Side-chain requirements of a minibinder directed at a Rhodococcus PH domain-containing protein

The target was a pleckstrin homology (PH) domain-containing protein from Rhodococcus, represented by this sequence: MAELKRSETDLNVTFTWWEALLVRRTELVIPRSSIARVDVLPGWTSEILGFRNGLVISKFLKVGTFTHPRGITRLVVMRRGEPLLRIVLRGQTAGDEFDELLISASNANDIGGVLQQVQQS

The starting design was a helical minibinder of 66 residues: SDEAYEEAKSVIAFFIENNGEDDPEILREAISKAERALEKAKDEGASPDVIEFLEALIKILKERLQ

Modelled complex:
């Protein structure tokens, strides 16, 4: 399961060995200044993600990169039964490659709450 | 061990290459491959991370098949 850690300046996502194969990286470092919005969801979302490049088991697991025909690119590590953190990135800023992140993690509620409070203040 | 990791990667690759969408035969073959990989991983004393992944994957695939 992917792990979320925050610092004053960054959000770090560390992927498990099998997730890393699918998202083609072992970690992702996200400057907090590049985060436009954070949503904390209680679990799985049915949002249509577009063109699939990864592992999908409907209603249970989605891991990979997904590109909507309109050009929205998402990194997704989502599994049933886990809290889901949705991170909307400012356009051409952090990492360049992704517009949104959808990450299931056991601490997603804690991390999301902290990020939402900082951005609202 | 390296063999258990390679077997687990092979199962992932198989499912992705065959785009295991709604095809019961692909799901059954993925389950069969994953079960063989799990048995080998347990026999070799592979990392708990590999064993846990394979067990979770098999459970998910079987539930999807139902």
């Amino acid at each position: 399961m992917a792990e979320l850690k925050r610092s004053e300046t960054d959000l770090n996502v560390t992927f498990t060995w099998w997730e890393a194969l699918l998202v083609r990286r072992t970690e992702l470092v996200i400057p907090r200044s590049s985060i436009a919005r954070v949503d904390v969801l209680p679990g799985w979302t049915s949002e249509i993600l577009g063109f699939r490049n990864g592992l999908v088991i409907s209603k249970f697991l989605k891991v990979g990169t997904f590109t909507h025909p309109r050009g929205i690119t998402r990194l997704v590590v989502m599994r049933r039964g886990e809290p889901l953190l949705r991170i909307v990135l400012r356009g051409q800023t952090a990492g360049d490659e992704f517009d949104e992140l959808l990450i299931s993690a056991s601490n997603a509620n804690d991390i999301g709450g902290v990020l939402q409070q900082v951005q609202q203040s | 061990s390296d063999e258990a990791y390679e077997e687990a990667k092979s199962v992932i690759a198989f499912f992705i290459e065959n785009n295991g969408e709604d095809d019961p035969e692909i799901l059954r073959e993925a389950i069969s491959k994953a079960e063989r990989a799990l048995e080998k991983a347990k026999d070799e004393g592979a990392s708990p991370d590999v064993i846990e992944f394979l067990e979770a994957l098999i459970k998910i695939l079987k539930e999807r098949l139902q």

The site combined a helical patch of the target (W17, W18, L21 and L22) with strands bearing R52 and the hydrophobic L55, I57, F60 and L61. The binder laid its first and third helices across this surface, while the loop after its first helix reached target R52. All structures and binding effects described here were computed, and none is an experimental finding. Every substitution was made in the binder, on the best design so far.

1. The first trial made A56E in the third helix, where the alanine had no persistent contact with the target. Predicted affinity improved over the starting design, and A56E was carried forward. The glutamate found no lasting partner either, although binder I16 now packed on target L55 and binder D49 on target W17. The benefit may have been indirect, as the contacts at position 56 did not explain it.

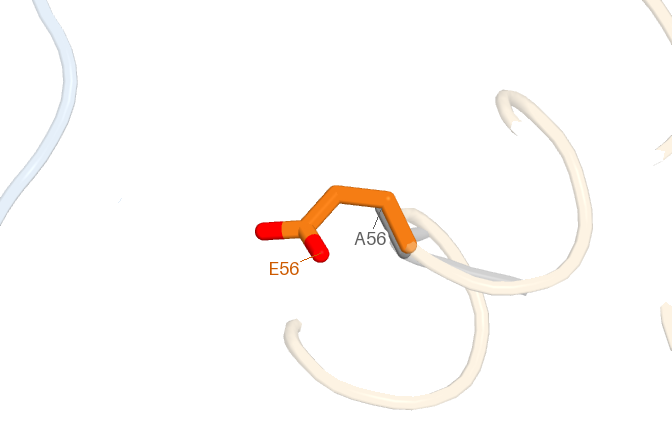
A56E is shown with the old side chain in gray and the new in orange, with no target residue (blue in the close-ups) near enough to be drawn. Throughout, dashed lines are the polar contacts of just the one model drawn; the text follows the consensus of the predictions, so the two can differ.

2. I12W replaced a first-helix residue that grazed target W18 and L22, and R64W a third-helix residue that lay against target I57 and F60. Against the best design so far, the variant lost heavily on predicted affinity and was discarded. It could not be placed reliably on the target. One or both tryptophans may have been too bulky for the interface.

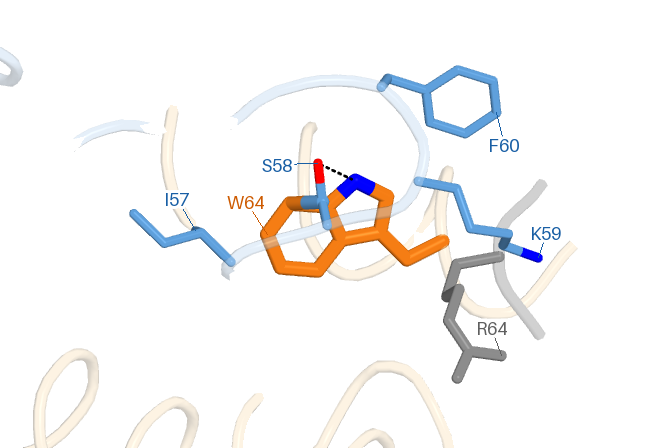
R64W is shown with target I57, S58, K59 and F60.

3. V50D and E63M altered opposite ends of the third helix, where the valine had rested on target W17 and the glutamate on target F60. Modelling suggested that the pair hindered recognition of the target, and it was not kept. The binder adopted a different pose in which neither new residue held a steady contact. A charge beside the tryptophan ring was a plausible cause, although E63M may have contributed.

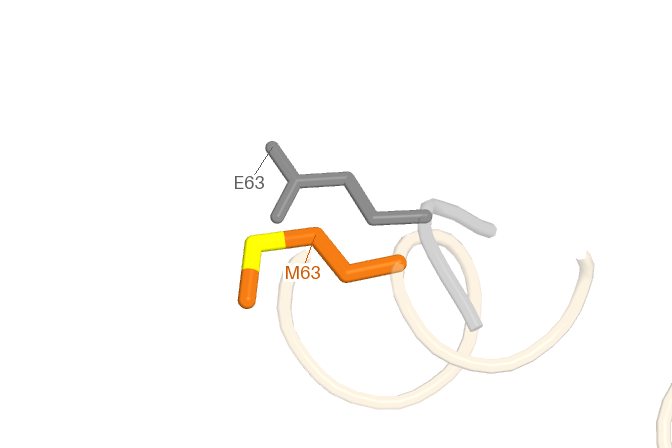
E63M is shown with the old binder laid onto the new pose and no target residue close enough to be drawn.

4. F53L and R64T changed two third-helix residues, the phenylalanine packed against target W17 and W18 and the arginine against target I57 and F60. Together they were expected to lower affinity sharply, and both were dropped. No well-defined complex emerged. Shortening both side chains probably loosened the hold on two parts of the site at once.

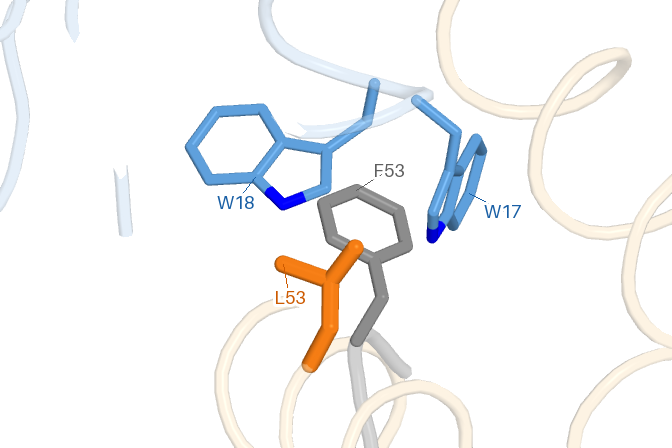
F53L is shown with target W17 and W18.

5. L57M and E63A also fell in the third helix, where the leucine had only brushed target I57 and the glutamate had leaned on target F60. Set against the best design so far, the variant was a stronger predicted binder and was adopted. The methionine lightly touched target L55, I57 and L61, and the alanine still met target F60. Binder R64 gained packing on target S58, while binder I16 lost its packing on target G54. A flexible methionine may have suited the hydrophobic strands, or removing a charge beside target F60 may have helped.

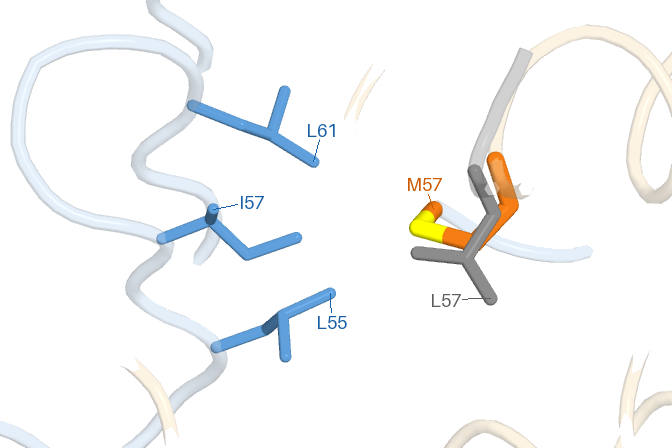
L57M is shown with target L55, I57 and L61.

6. F15L replaced a first-helix residue lying on target L55, and D49G a third-helix residue whose backbone hydrogen-bonded to target W17. Computed affinity improved over the best design so far, and both were retained. The leucine preserved the packing, and the glycine preserved the hydrogen bond, which needed no side chain. These unchanged contacts left the gain unexplained.

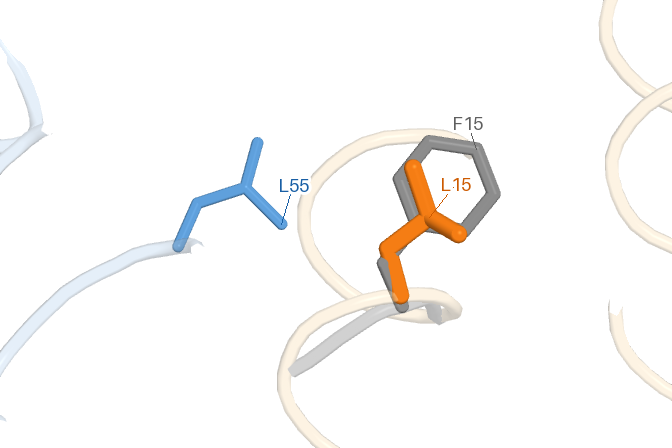
F15L is shown with target L55.

7. L61G and R64E lay late in the third helix. Both original residues had packed on target I57, and the arginine had also contacted target S58 and F60, hydrogen-bonding to the backbone of the former. The variant lost by a wide margin on predicted affinity and was set aside. The glycine made no stable contact, and the glutamate kept only the packing on target S58 and F60. Binder M57 settled onto target I57, while binder A8 left target W17. Removing two side chains from target I57, along with the hydrogen bond, probably outweighed the new contact.

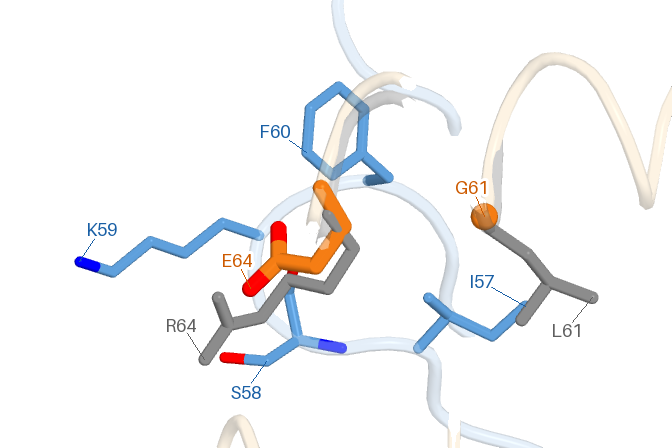
R64E and L61G are shown with target I57, S58, K59 and F60.

8. Y5D changed a first-helix tyrosine resting on target W17, and I60V a third-helix isoleucine seated among target I57, F60 and L61. The model suggested that recognition was hindered, so neither was kept. The binder took up another pose, with the aspartate on target I57 and the valine on target W17. This exchange of partners implied that the reduced hydrophobic surface no longer secured the earlier orientation.

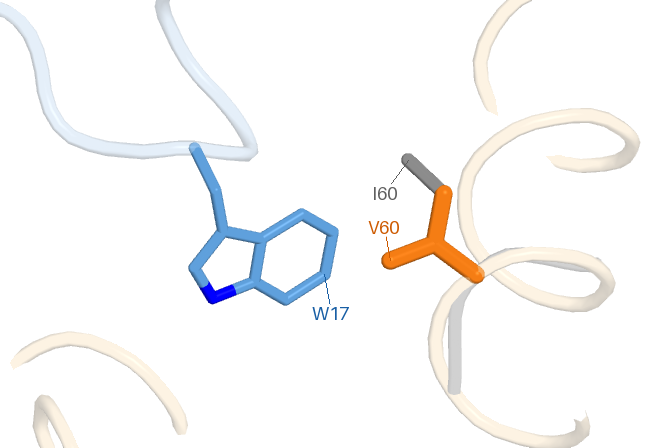
I60V is shown with target W17, with the old binder laid onto the new pose.

9. A8M and I16L were both in the first helix, where the alanine had sat against target W17 and the isoleucine had skimmed target L22, G54 and L55. They were expected to lower affinity greatly and were discarded. The methionine stayed on target W17, the leucine packed on target L55, and binder G20 formed a backbone-to-backbone hydrogen bond with target V56. However, binder K9 lost target L21, and binder N19 lost its hydrogen bond to target R52. Extra bulk at position 8 may have displaced the helix, although that substitution was not tested alone.

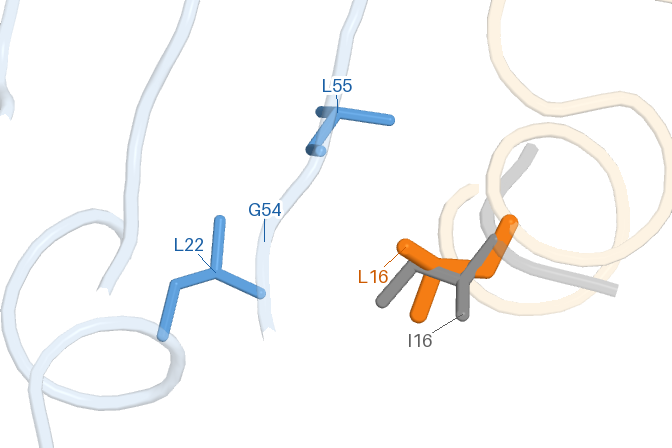
I16L is shown with target L22, G54 and L55.

10. I16F replaced the same isoleucine, in marginal contact with target L22, G54 and L55, and N19S replaced the loop asparagine hydrogen-bonded to target R52. Set against the best design so far, the variant was predicted to be a stronger binder, and both substitutions were carried forward. The phenylalanine packed on target L22 and G54, and the serine hydrogen-bonded to the backbone of target G54 and V56. The backbone of binder G20 gained hydrogen bonds to target V56 and S58, and binder I12 gained packing on target W18. The pair seemed to seat the loop along the target strand, whose backbone offered polar partners within an otherwise oily surface.

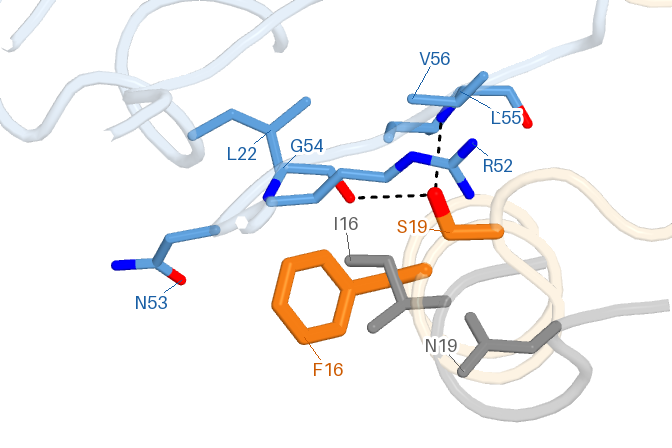
N19S and I16F are shown with target L22 and R52 through V56, with the old binder laid onto the new pose.

11. S19I replaced the serine bonded to the backbone of target G54 and V56, and F53V the phenylalanine lying on target W17 and W18. Predicted affinity diminished severely, and the best design so far stood. The variant had no dependable binding pose. Isoleucine lacks a hydroxyl and valine cannot cover as much surface as an aromatic ring, so either change could have been responsible.

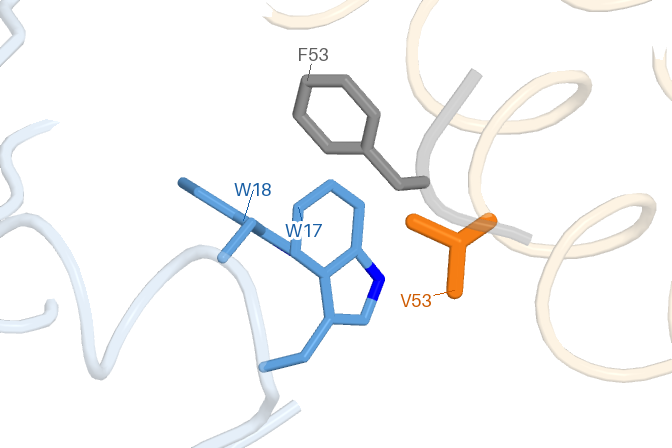
F53V is shown with target W17 and W18, with the variant laid onto the earlier design's pose.

12. F53L was combined with L61E, altering the third helix's contacts with target W17 and W18 and with target I57, respectively. The variant lost badly on computed affinity and was dropped. Its position on the target again remained unresolved. Losing the ring and bringing a charge to a hydrophobic contact were both likely penalties, in keeping with the earlier trials at these positions.

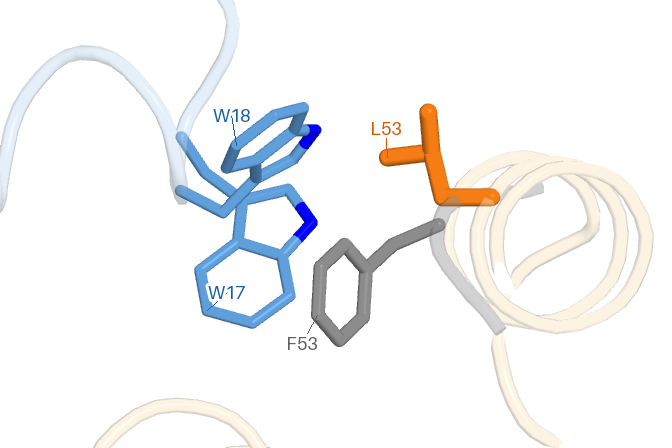
F53L is shown with target W17 and W18, with the variant laid onto the earlier design's pose.

13. G20N changed the loop glycine whose backbone bonded to target V56 and S58, and L61N the leucine resting on target I57. Modelling suggested that the pair strongly hindered recognition, and it was not retained. Binder N20 kept the backbone bond to target V56 and packed against that residue, but lacked the bond to target S58, while binder N61 scarcely reached target I57. Hydrogen bonds from binder S19 to target G54 and from binder D22 to target S58 disappeared, as did the packing of binder M57 on target W18. A side chain at position 20 may have distorted the loop, compounding the loss of the leucine.

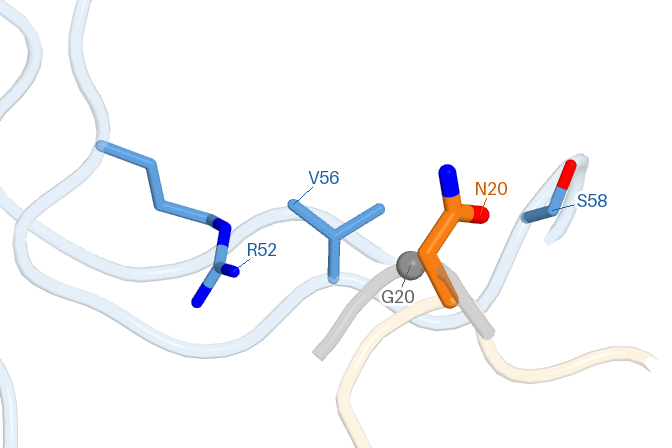
G20N is shown with target R52, V56 and S58.

14. Y5R replaced the tyrosine on target W17, and I60L the isoleucine among target I57, F60 and L61. The substitutions were expected to lower affinity and were left behind. The arginine made only glancing contact with target W17, whereas the leucine kept the same partners. Binder R64 exchanged its hydrogen bond to target S58 for simple packing. Poorer coverage of the tryptophan was a likely cost, although the altered branching at position 60 may also have mattered.

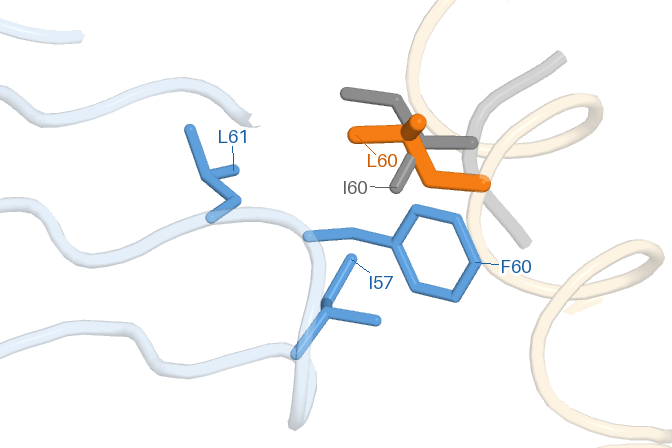
I60L is shown with target I57, F60 and L61.

15. F16V shortened the residue lying on target L22 and G54, and R64A the one that packed on target I57 and F60 and bonded to the backbone of target S58. The variant was predicted to be a roughly equivalent binder and did not replace the best design so far. The valine packed on target L55 instead, and the alanine touched only target F60. Either the lost contacts were dispensable here, or one substitution offset the other.

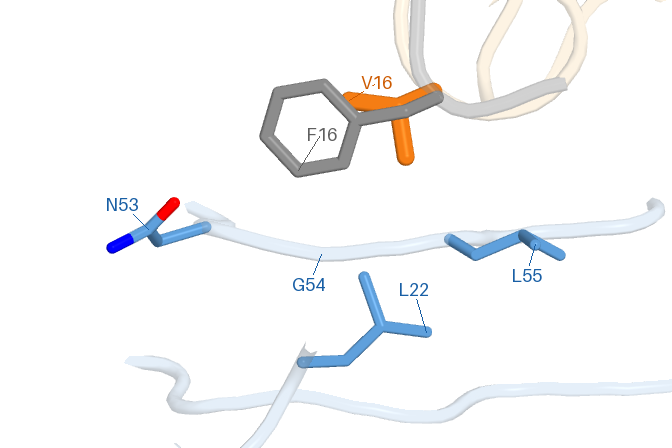
F16V is shown with target L22, N53, G54 and L55.

16. R64L alone replaced the arginine that engaged target I57, F60 and the S58 backbone. Predicted affinity diminished versus the best design so far, so the arginine stayed. The leucine retained only target F60, and binder S19 gained a backbone hydrogen bond to target R52. The lost contacts may have mattered, but alanine had shed the same ones without a net penalty. F16V may therefore have compensated in that trial, or leucine may have fitted less well than alanine.

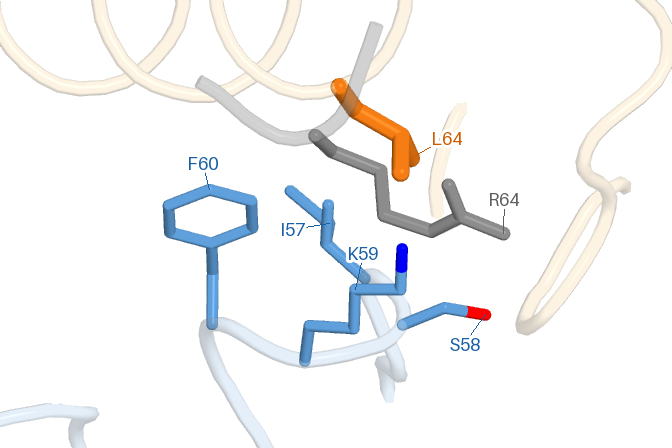
R64L is shown with target I57, S58, K59 and F60.

17. K9E reversed the charge of a first-helix lysine in faint contact with target W17, and M57R replaced the methionine that by now packed on target W18 and L61. Against the best design so far, the variant lost heavily on predicted affinity and was discarded. No credible placement on the target was found. Burying an arginine between hydrophobic residues was the likelier cause, although K9E could not be excluded.

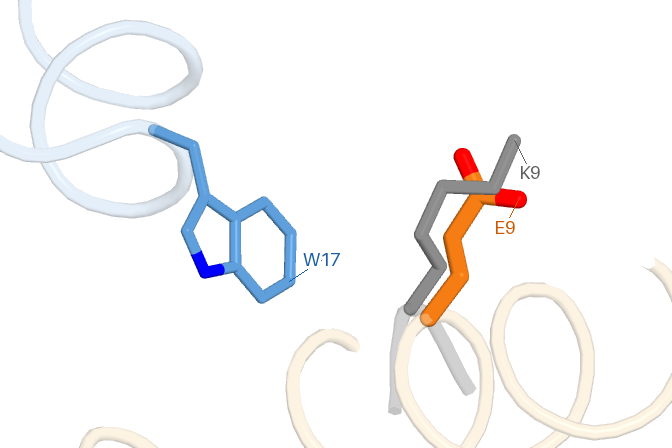
K9E is shown with target W17, with the variant laid onto the earlier design's pose.

The best design overall came from trial 10 and was predicted to bind far better than the starting design. It carried F15L, I16F, N19S, D49G, A56E, L57M and E63A, giving this sequence: SDEAYEEAKSVIAFLFENSGEDDPEILREAISKAERALEKAKDEGASPGVIEFLEEMIKILKARLQ

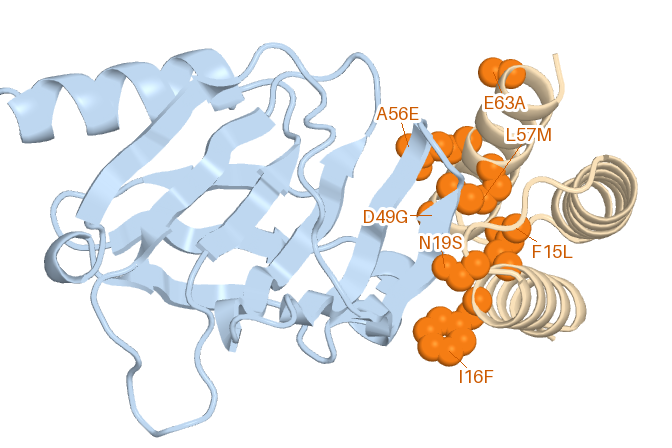
The final complex is shown with the target in pale blue, the binder in pale orange and the side chains that differ from the start as orange spheres.

The predictions favored a binder that covered both hydrophobic patches, although most substitutions came in pairs and individual roles remained inferences. Target W17 was surrounded by binder Y5, A8, I12, V50 and F53, with I12 and F53 also reaching target W18. The favored pattern there was aromatic at binder positions 5 and 53, small at 8 and aliphatic at 12 and 50. The target strands were covered by the nonpolar binder residues L15, F16, M57, I60, L61 and A63, with some apparent latitude at position 16.

Among polar contacts, the predictions favored hydrogen bonds to the target backbone from a small hydroxyl side chain at binder position 19 and a glycine at 20. Binder E56 formed a salt bridge with target R79 in the final complex. Arginine was preferred to leucine at binder position 64, although alanine was tolerated alongside F16V. The changes to avoid, on these predictions, were shrinking binder F53, replacing binder L61 with glycine or a polar residue, adding bulk at positions 8 or 12, and placing charges at positions 5, 50 or 57.